# A helical minibinder against a hemerythrin-like protein

The starting design was a 90-residue minibinder that laid two helices against a hemerythrin-like metal-binding protein from Thermodesulfobium. All structures and binding outcomes described here were computed predictions, not measurements.

Target sequence: MKAIKKFRYRFMGELNDRGVLMDDENMRVEWTPDFETGIEIIDAQHKKLFENINELLDSCEKGEAKEGVIKIFNFLEKYVIFHFGTEEDLMIKYRYPNYYQHRMLHDRFIIDMNGLKREFLKNGISDSFLLLIKHFVIDWLKYHIGGEDKRLGIYLMRFPEIVHS

Starting binder sequence: DAVVRIFKEAVNSFRSDVEDYLEDVANAGDDGDEQRELADQKLFLFFKYRIFKKLLKRALKRVKDPKVRKRLKRLLRSLKRYYRLVLRAQ

In silico complex, binder last:
Amino acid sequence: MKAIKKFRYRFMGELNDRGVLMDDENMRVEWTPDFETGIEIIDAQHKKLFENINELLDSCEKGEAKEGVIKIFNFLEKYVIFHFGTEEDLMIKYRYPNYYQHRMLHDRFIIDMNGLKREFLKNGISDSFLLLIKHFVIDWLKYHIGGEDKRLGIYLMRFPEIVHS
Amino acid sequence: DAVVRIFKEAVNSFRSDVEDYLEDVANAGDDGDEQRELADQKLFLFFKYRIFKKLLKRALKRVKDPKVRKRLKRLLRSLKRYYRLVLRAQ
């Protein structure tokens, strides 16, 4: 509907700030080397997460039916849980000092993602939902993938079997 | 004007969620699963509040039109008022 088109045109121009490249005509996120953790399995899973995020954003831009969007949301959720499990297993195996703090960020991400699903189920693709999903993605990319996961990567690179994998 | 319409919808959505939360708190028993659901709901309200507050403040820094600024300030005050109801319900 016209509300989705109107939101994309105006909202994207006003919220693109602090070096995150998302313009008025593009709801895609682009993976760059700046996101690399140096840990091969984590980086591969991060690239897959970017693909899944773009599928969700594309479905919102296209105005797909509610059932189609929720299927994409559920697939992303399952993959995120799988990916967090990979990181948590590595943190446990190598006794990461900030394990509990990092795990709390994972738990909070899941709570917020479930809240966004409820927002979508209640209101559909609304201006409120688009504001929230976009900032959820931006904050996750900037602070979690580009921040916390890179700190984990630096720690893991200390171990020979990680380096020689 | 588009910026006012967008934030008005966002604040109205937040108000509706706060009203639902307050009703759920009032009707809740001491069941552990029910109390956990309320805690998760409260955390998500905090997430929405932080995002909408940040964006409203950013818009106020950029908008010069006094009429638009007045409307945005009113929306920010409403957002803050609704969130205070959440904090008092604990």
């Amino acid at each position: 509907m016209k509300a989705i088109k109107k939101f994309r045109y105006r909202f994207m121009g006003e919220l693109n700030d602090r070096g995150v490249l998302m313009d008025d005509e593009n709801m895609r996120v682009e993976w760059t080397p700046d996101f690399e953790t140096g840990i091969e399995i984590i980086d591969a899973q991060h690239k897959k997460l970017f693909e899944n995020i773009n599928e969700l954003l594309d479905s919102c831009e296209k105005g797909e039916a509610k059932e189609g969007v929720i299927k994409i949301f559920n697939f992303l959720e399952k993959y995120v849980i799988f990916h967090f499990g990979t990181e948590e297993d590595l943190m446990i195996k190598y006794r990461y000092p900030n394990y509990y703090q990092h795990r709390m960020l994972h738990d909070r991400f899941i709570i917020d993602m479930n809240g966004l699903k409820r927002e979508f189920l209640k209101n559909g693709i609304s201006d409120s939902f688009l504001l929230l999903i976009k900032h959820f993605v931006i904050d996750w990319l900037k602070y979690h993938i580009g921040g916390e996961d890179k700190r984990l990567g630096i720690y893991l690179m200390r171990f020979p079997e990680i380096v020689h994998s | 004007d588009a910026v006012v319409r967008i934030f008005k919808e966002a604040v109205n959505s937040f108000r509706s969620d706060v009203e639902d939360y307050l009703e759920d708190v009032a009707n809740a028993g001491d069941d552990g699963d029910e109390q956990r659901e309320l805690a998760d709901q409260k955390l998500f309200l905090f997430f929405k509040y932080r995002i909408f507050k940040k964006l409203l403040k950013r818009a106020l820094k950029r908008v010069k039109d006094p009429k638009v600024r007045k409307r945005l300030k009113r929306l920010l005050r409403s957002l803050k008022r609704y969130y205070r109801l959440v904090l008092r319900a604990q």

Binder helix 1 made mostly polar contacts: E9 hydrogen-bonded to the backbone of target S128, while D17 and D20 formed salt bridges with target K122. Helix 2 set F44, F47, I51, F52 and L55 against a surface that included target L116, L131, L132, H135 and F136.

Each candidate carried two replacements in the binder and was compared with the parent sequence, the best design up to that point.

## 1. I6→V and L55→F

Predicted binding after I6→V and L55→F was far worse than that of the parent sequence. The shorter V6 on helix 1 still reached target D127 but lost target L131. On helix 2, F55 kept target H135 and exchanged target L15 for L131. Either change in size may have disturbed the packing, and neither was kept.

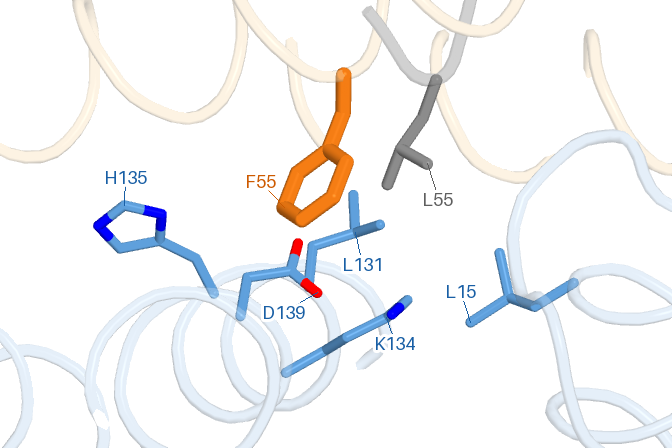
L55→F near target L15, L131, K134, H135 and D139, with the old side chain gray, the new one orange and target residues blue. Only one of the repeated predictions is pictured each time, with dashes for its possible hydrogen bonds; the text follows the consensus of the predictions, so the two can differ.

## 2. F46→E and R62→N

The computed consequence of F46→E and R62→N for complex formation was a gain. Position 46 on helix 2 only grazed target R108, before and after. Farther along, R62 had hydrogen-bonded to the backbone of target E14; N62 bonded to that of target G19 instead, and R58 settled against target V20. This rearrangement may have helped, although neither replacement was tested alone. Both entered the parent sequence.

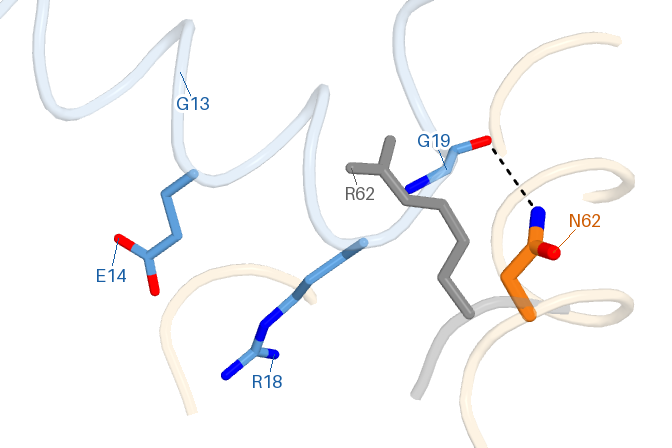
R62→N beside target G13, E14, R18 and G19.

## 3. E9→D and D40→W

Against this target, E9→D with D40→W was modelled as strongly unfavorable. Aspartate, one methylene shorter, lost the hydrogen bond to the backbone of target S128 and left its negative charge near target D127. The bulky W40 lay against target G115 and R118 rather than I111, while L43 and F44 each lost some packing. Both helices appeared to suffer, and the parent sequence stood.

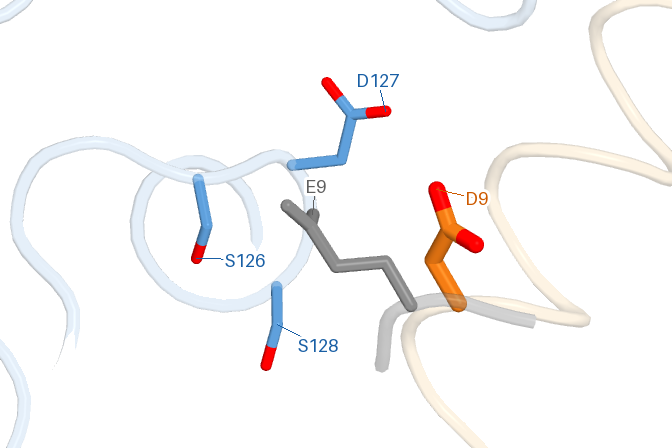
E9→D beside target S126, D127 and S128.

## 4. D17→R and Y21→W

After D17→R and Y21→W, expected binding was on par with that of the parent sequence. D17 had paired with target K122 while lying near the like charge of target E119. Arginine reversed these relationships, plausibly an even trade of attraction and repulsion. Position 21, also on helix 1, made no lasting contact in either form. The pair was not adopted.

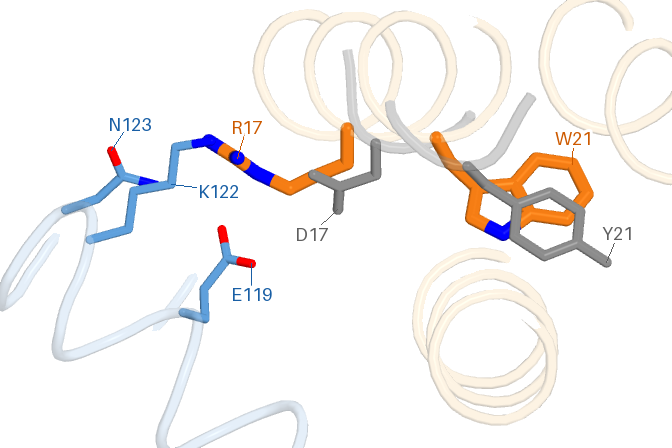
D17→R and Y21→W with target E119, K122 and N123.

## 5. E9→L and A10→V

E9→L and A10→V brought a large predicted loss in complex formation. The leucine side chain could not hydrogen-bond to target S128 and merely brushed target D127, while V10 offered only marginal contact with target L131. F52 also drew away from target S128. Together with candidate 3, this discarded pair suggested that position 9 needed both reach and polarity.

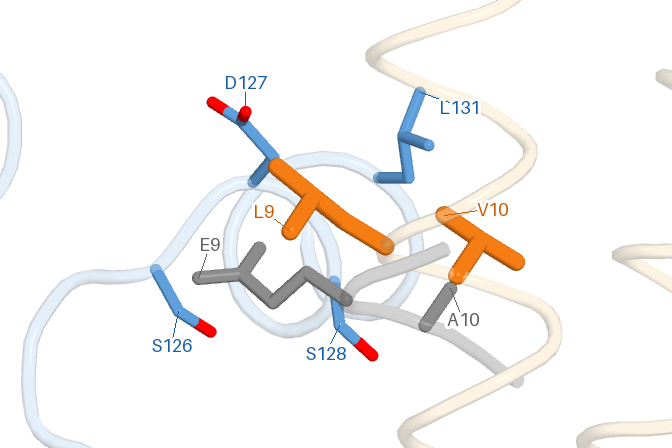
E9→L and A10→V near target S126, D127, S128 and L131.

## 6. D40→L and F47→N

The pairing of D40→L and F47→N was computed to be highly unfavorable. L40 preserved the contact with target I111. F47, however, had spanned target D112, L116, L132 and F136, and asparagine gave up both leucines while forming hydrogen bonds to target R108 and D112. Those bonds probably could not repay the lost hydrophobic burial. The parent sequence was retained.

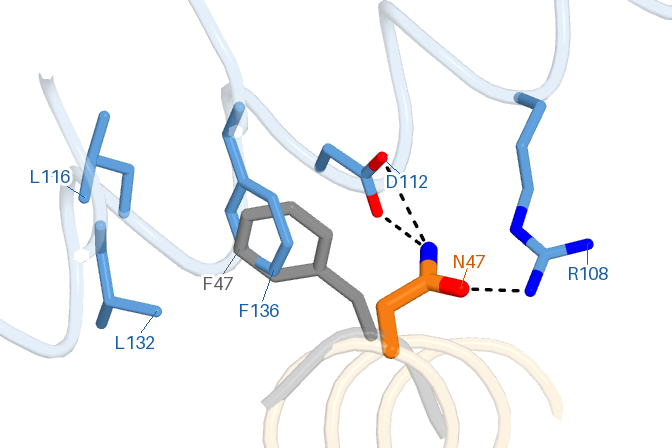
F47→N among target R108, D112, L116, L132 and F136.

## 7. F52→I and L55→F

Modelled binding after F52→I and L55→F was worse than that of the parent sequence. F52 had rested on target S128 and L132, whereas isoleucine only skimmed target L131. F55 exchanged target V20 for M12, and the binder shifted its seat. A ring one turn along helix 2 apparently could not stand in for the one removed, and the candidate was dropped.

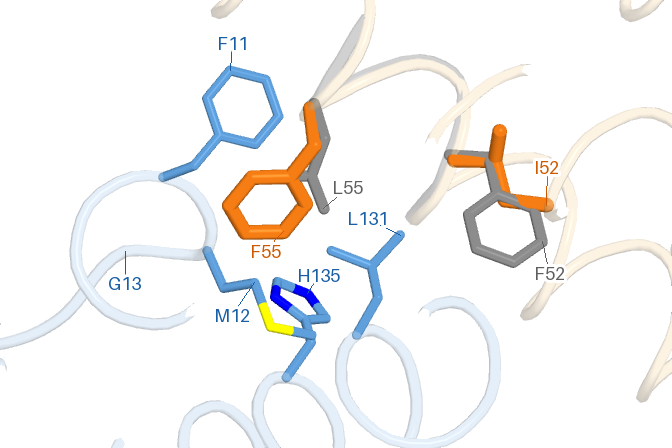
L55→F and F52→I near target F11, M12, G13, L131 and H135, with the old binder superposed on the new pose.

## 8. D40→K and F52→L

For D40→K and F52→L, the predicted effect on complex formation was a loss. K40 lay against target I111 as aspartate had. L52 lost target S128 and made only glancing contact with target L131 and L132, suggesting that hydrophobicity without the ring's size and shape was insufficient. Neither replacement went forward.

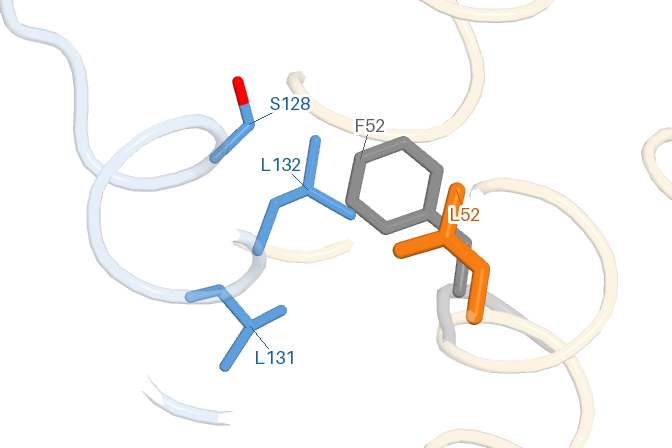
F52→L beside target S128, L131 and L132.

## 9. L43→M and A59→V

L43→M with A59→V was unfavorable in the prediction. M43 kept the backbone hydrogen bond to target R108 and the packing against target R108 and I111. Position 59 remained peripheral, grazing target L15 instead of V20, while neighboring R58 slipped off target V20. These small differences on helix 2 did not clearly explain the result, and the parent sequence stayed unchanged.

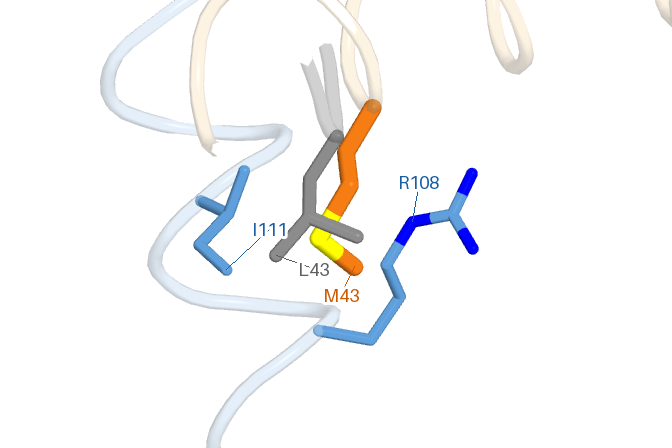
L43→M beside target R108 and I111.

## 10. I6→F and F47→V

With I6→F and F47→V, computed binding fell below that of the parent sequence. F6 kept target D127 but traded target F11 and L15 for S128 and L131, and the binder moved on the surface. V47 retained only target D112, presumably being too short to reach the hydrophobic partners of the ring. The candidate was set aside.

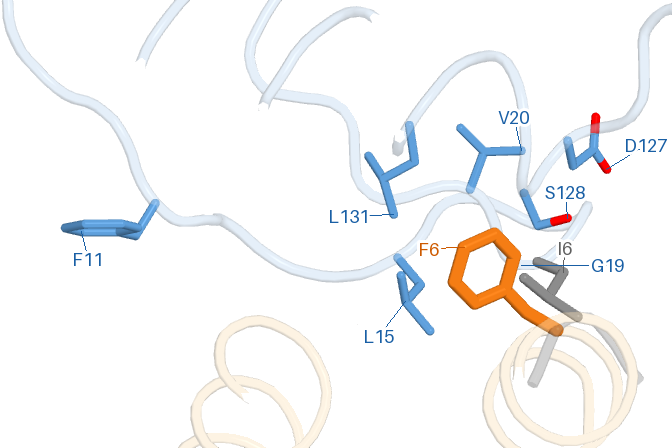
I6→F with target F11, L15, G19, V20, D127, S128 and L131.

## 11. L55→A and R58→Q

The modelled result of L55→A and R58→Q was a loss in complex formation. In an altered pose, A55 touched target F11 and L131 but no longer V20 or H135. R58 had hydrogen-bonded to the backbone of target V20, leaned on target V20 and M22, and formed a salt bridge with target E25. The shorter, neutral glutamine kept none of this. Either loss could have mattered, and the pair was rejected.

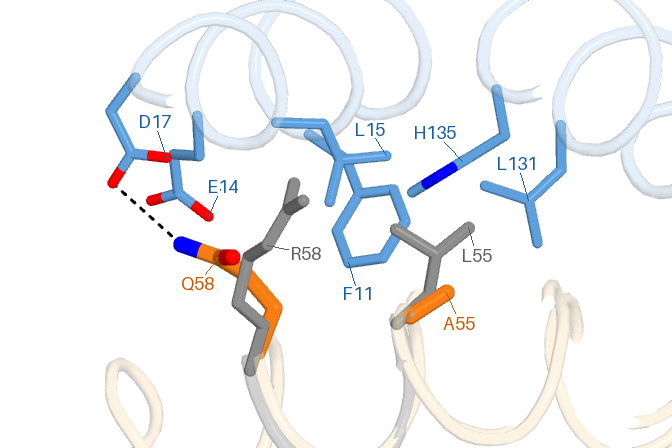
R58→Q and L55→A near target F11, E14, L15, D17, L131 and H135, with the old binder superposed on the new pose.

## 12. K48→M and N62→K

Toward the target, K48→M with N62→K was predicted to be favorable. M48 surrendered a salt bridge with target E119 but stayed against target L132, and F52 regained target L131. K62 lost the hydrogen bond to target G19 and found no stable partner. Methionine may have suited the hydrophobic middle of helix 2 by avoiding the cost of partly burying a charge, although its effect was not isolated. Both replacements joined the parent sequence.

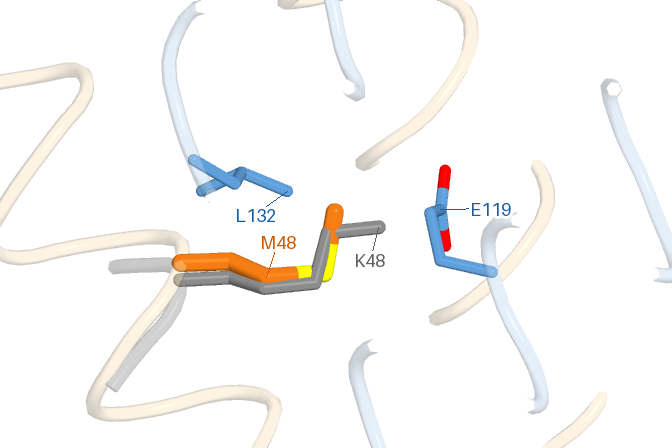
K48→M beside target E119 and L132.

## 13. F44→R and A59→R

Expected binding after F44→R and A59→R was far poorer than that of the parent sequence. The binder could not be placed reliably, so its new contacts were unknown. F44 had covered target D112, G115, L116 and E119, whereas A59 had scarcely met target L15. Exchanging a flat ring over glycine for a flexible, charged chain seemed the likelier cause. Neither arginine was kept.

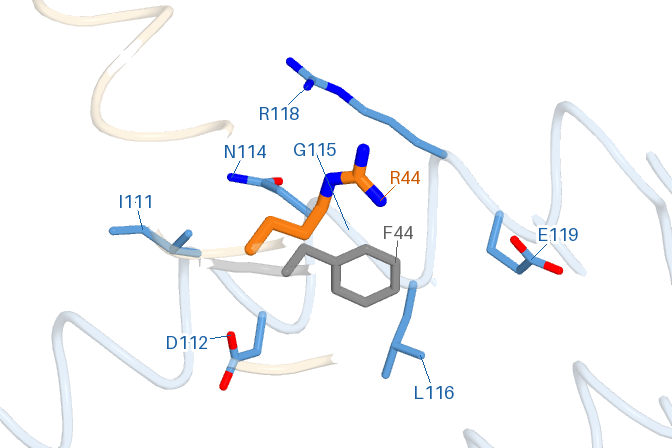
F44→R with target I111, D112, N114, G115, L116, R118 and E119.

## 14. A2→E and F47→T

A2→E and F47→T produced a large computed loss in complex formation, and no dependable arrangement emerged. A2, near the start of helix 1, had made no persistent contact, while F47 had engaged target D112, L132 and F136. The small, polar threonine probably could not fill that space, consistent with candidates 6 and 10. The parent sequence again stood.

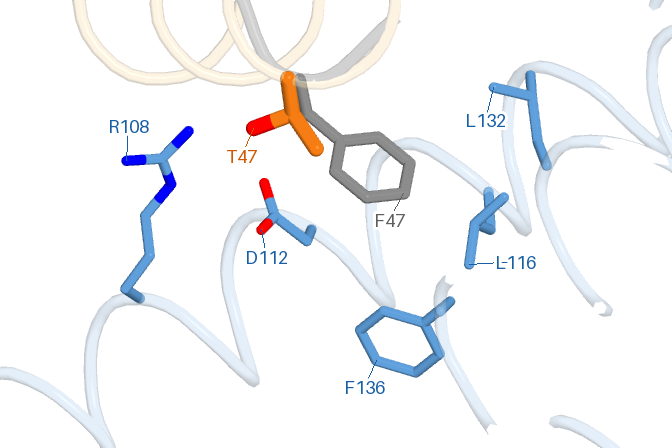
F47→T near target R108, D112, L116, L132 and F136, with the candidate superposed on the earlier design's pose.

## 15. D17→E and F52→M

D17→E together with F52→M was modelled as strongly unfavorable. E17 kept the salt bridge with target K122 and added one with target R118, though it remained near target E119. M52 held target L132 but lost target S128 and L131. As in candidates 7 and 8, the missing ring was a plausible cause, and the pair was not retained.

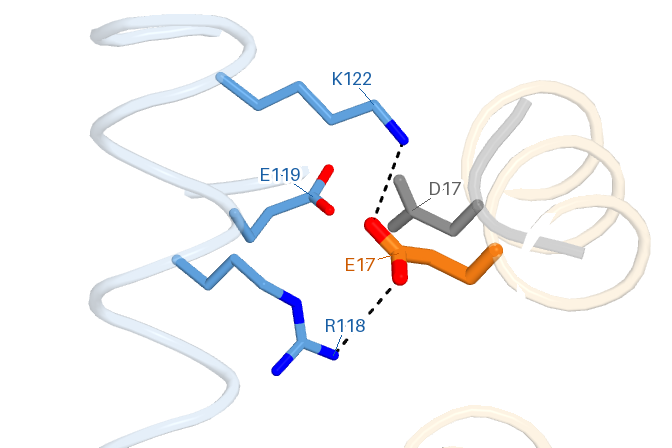
D17→E beside target R118, E119 and K122.

## The resulting design and the target's preferences

The best design was candidate 12, which differed from the start by F46→E, K48→M and R62→K. Its predicted binding was far better than that of the starting design, and its interface was modelled with confidence.

Final binder sequence: DAVVRIFKEAVNSFRSDVEDYLEDVANAGDDGDEQRELADQKLFLEFMYRIFKKLLKRALKKVKDPKVRKRLKRLLRSLKRYYRLVLRAQ

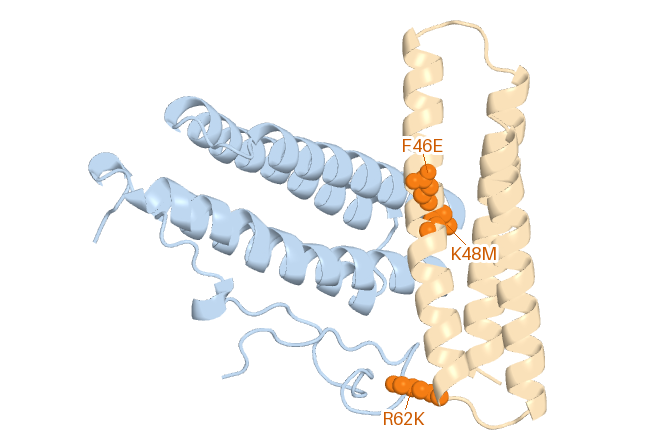
The final complex, with the target pale blue, the binder pale orange and side chains that differ from the start as orange spheres.

Because replacements came in pairs, preferences at single positions remained inferences. The predictions favored a hydrophobic face on helix 2, with F44 over target G115 and L116, F47 against target L132 and F136, and F52 against target S128, L131 and L132. The nonpolar M48, I51 and L55 completed this face, flanked by L43 on target R108 and I111 and by a salt bridge from R50 to target D139.

On helix 1, they favored isoleucine at position 6, a glutamate at position 9 long enough to reach the backbone of target S128, and polar or acidic partners for target K122, although position 17 tolerated arginine. The changes to avoid, by these predictions, were removing any of the three interface phenylalanines, shortening E9 or making it nonpolar, and resizing L55. No candidate that lost one of those rings matched its parent sequence, even when it gained hydrogen bonds or a salt bridge.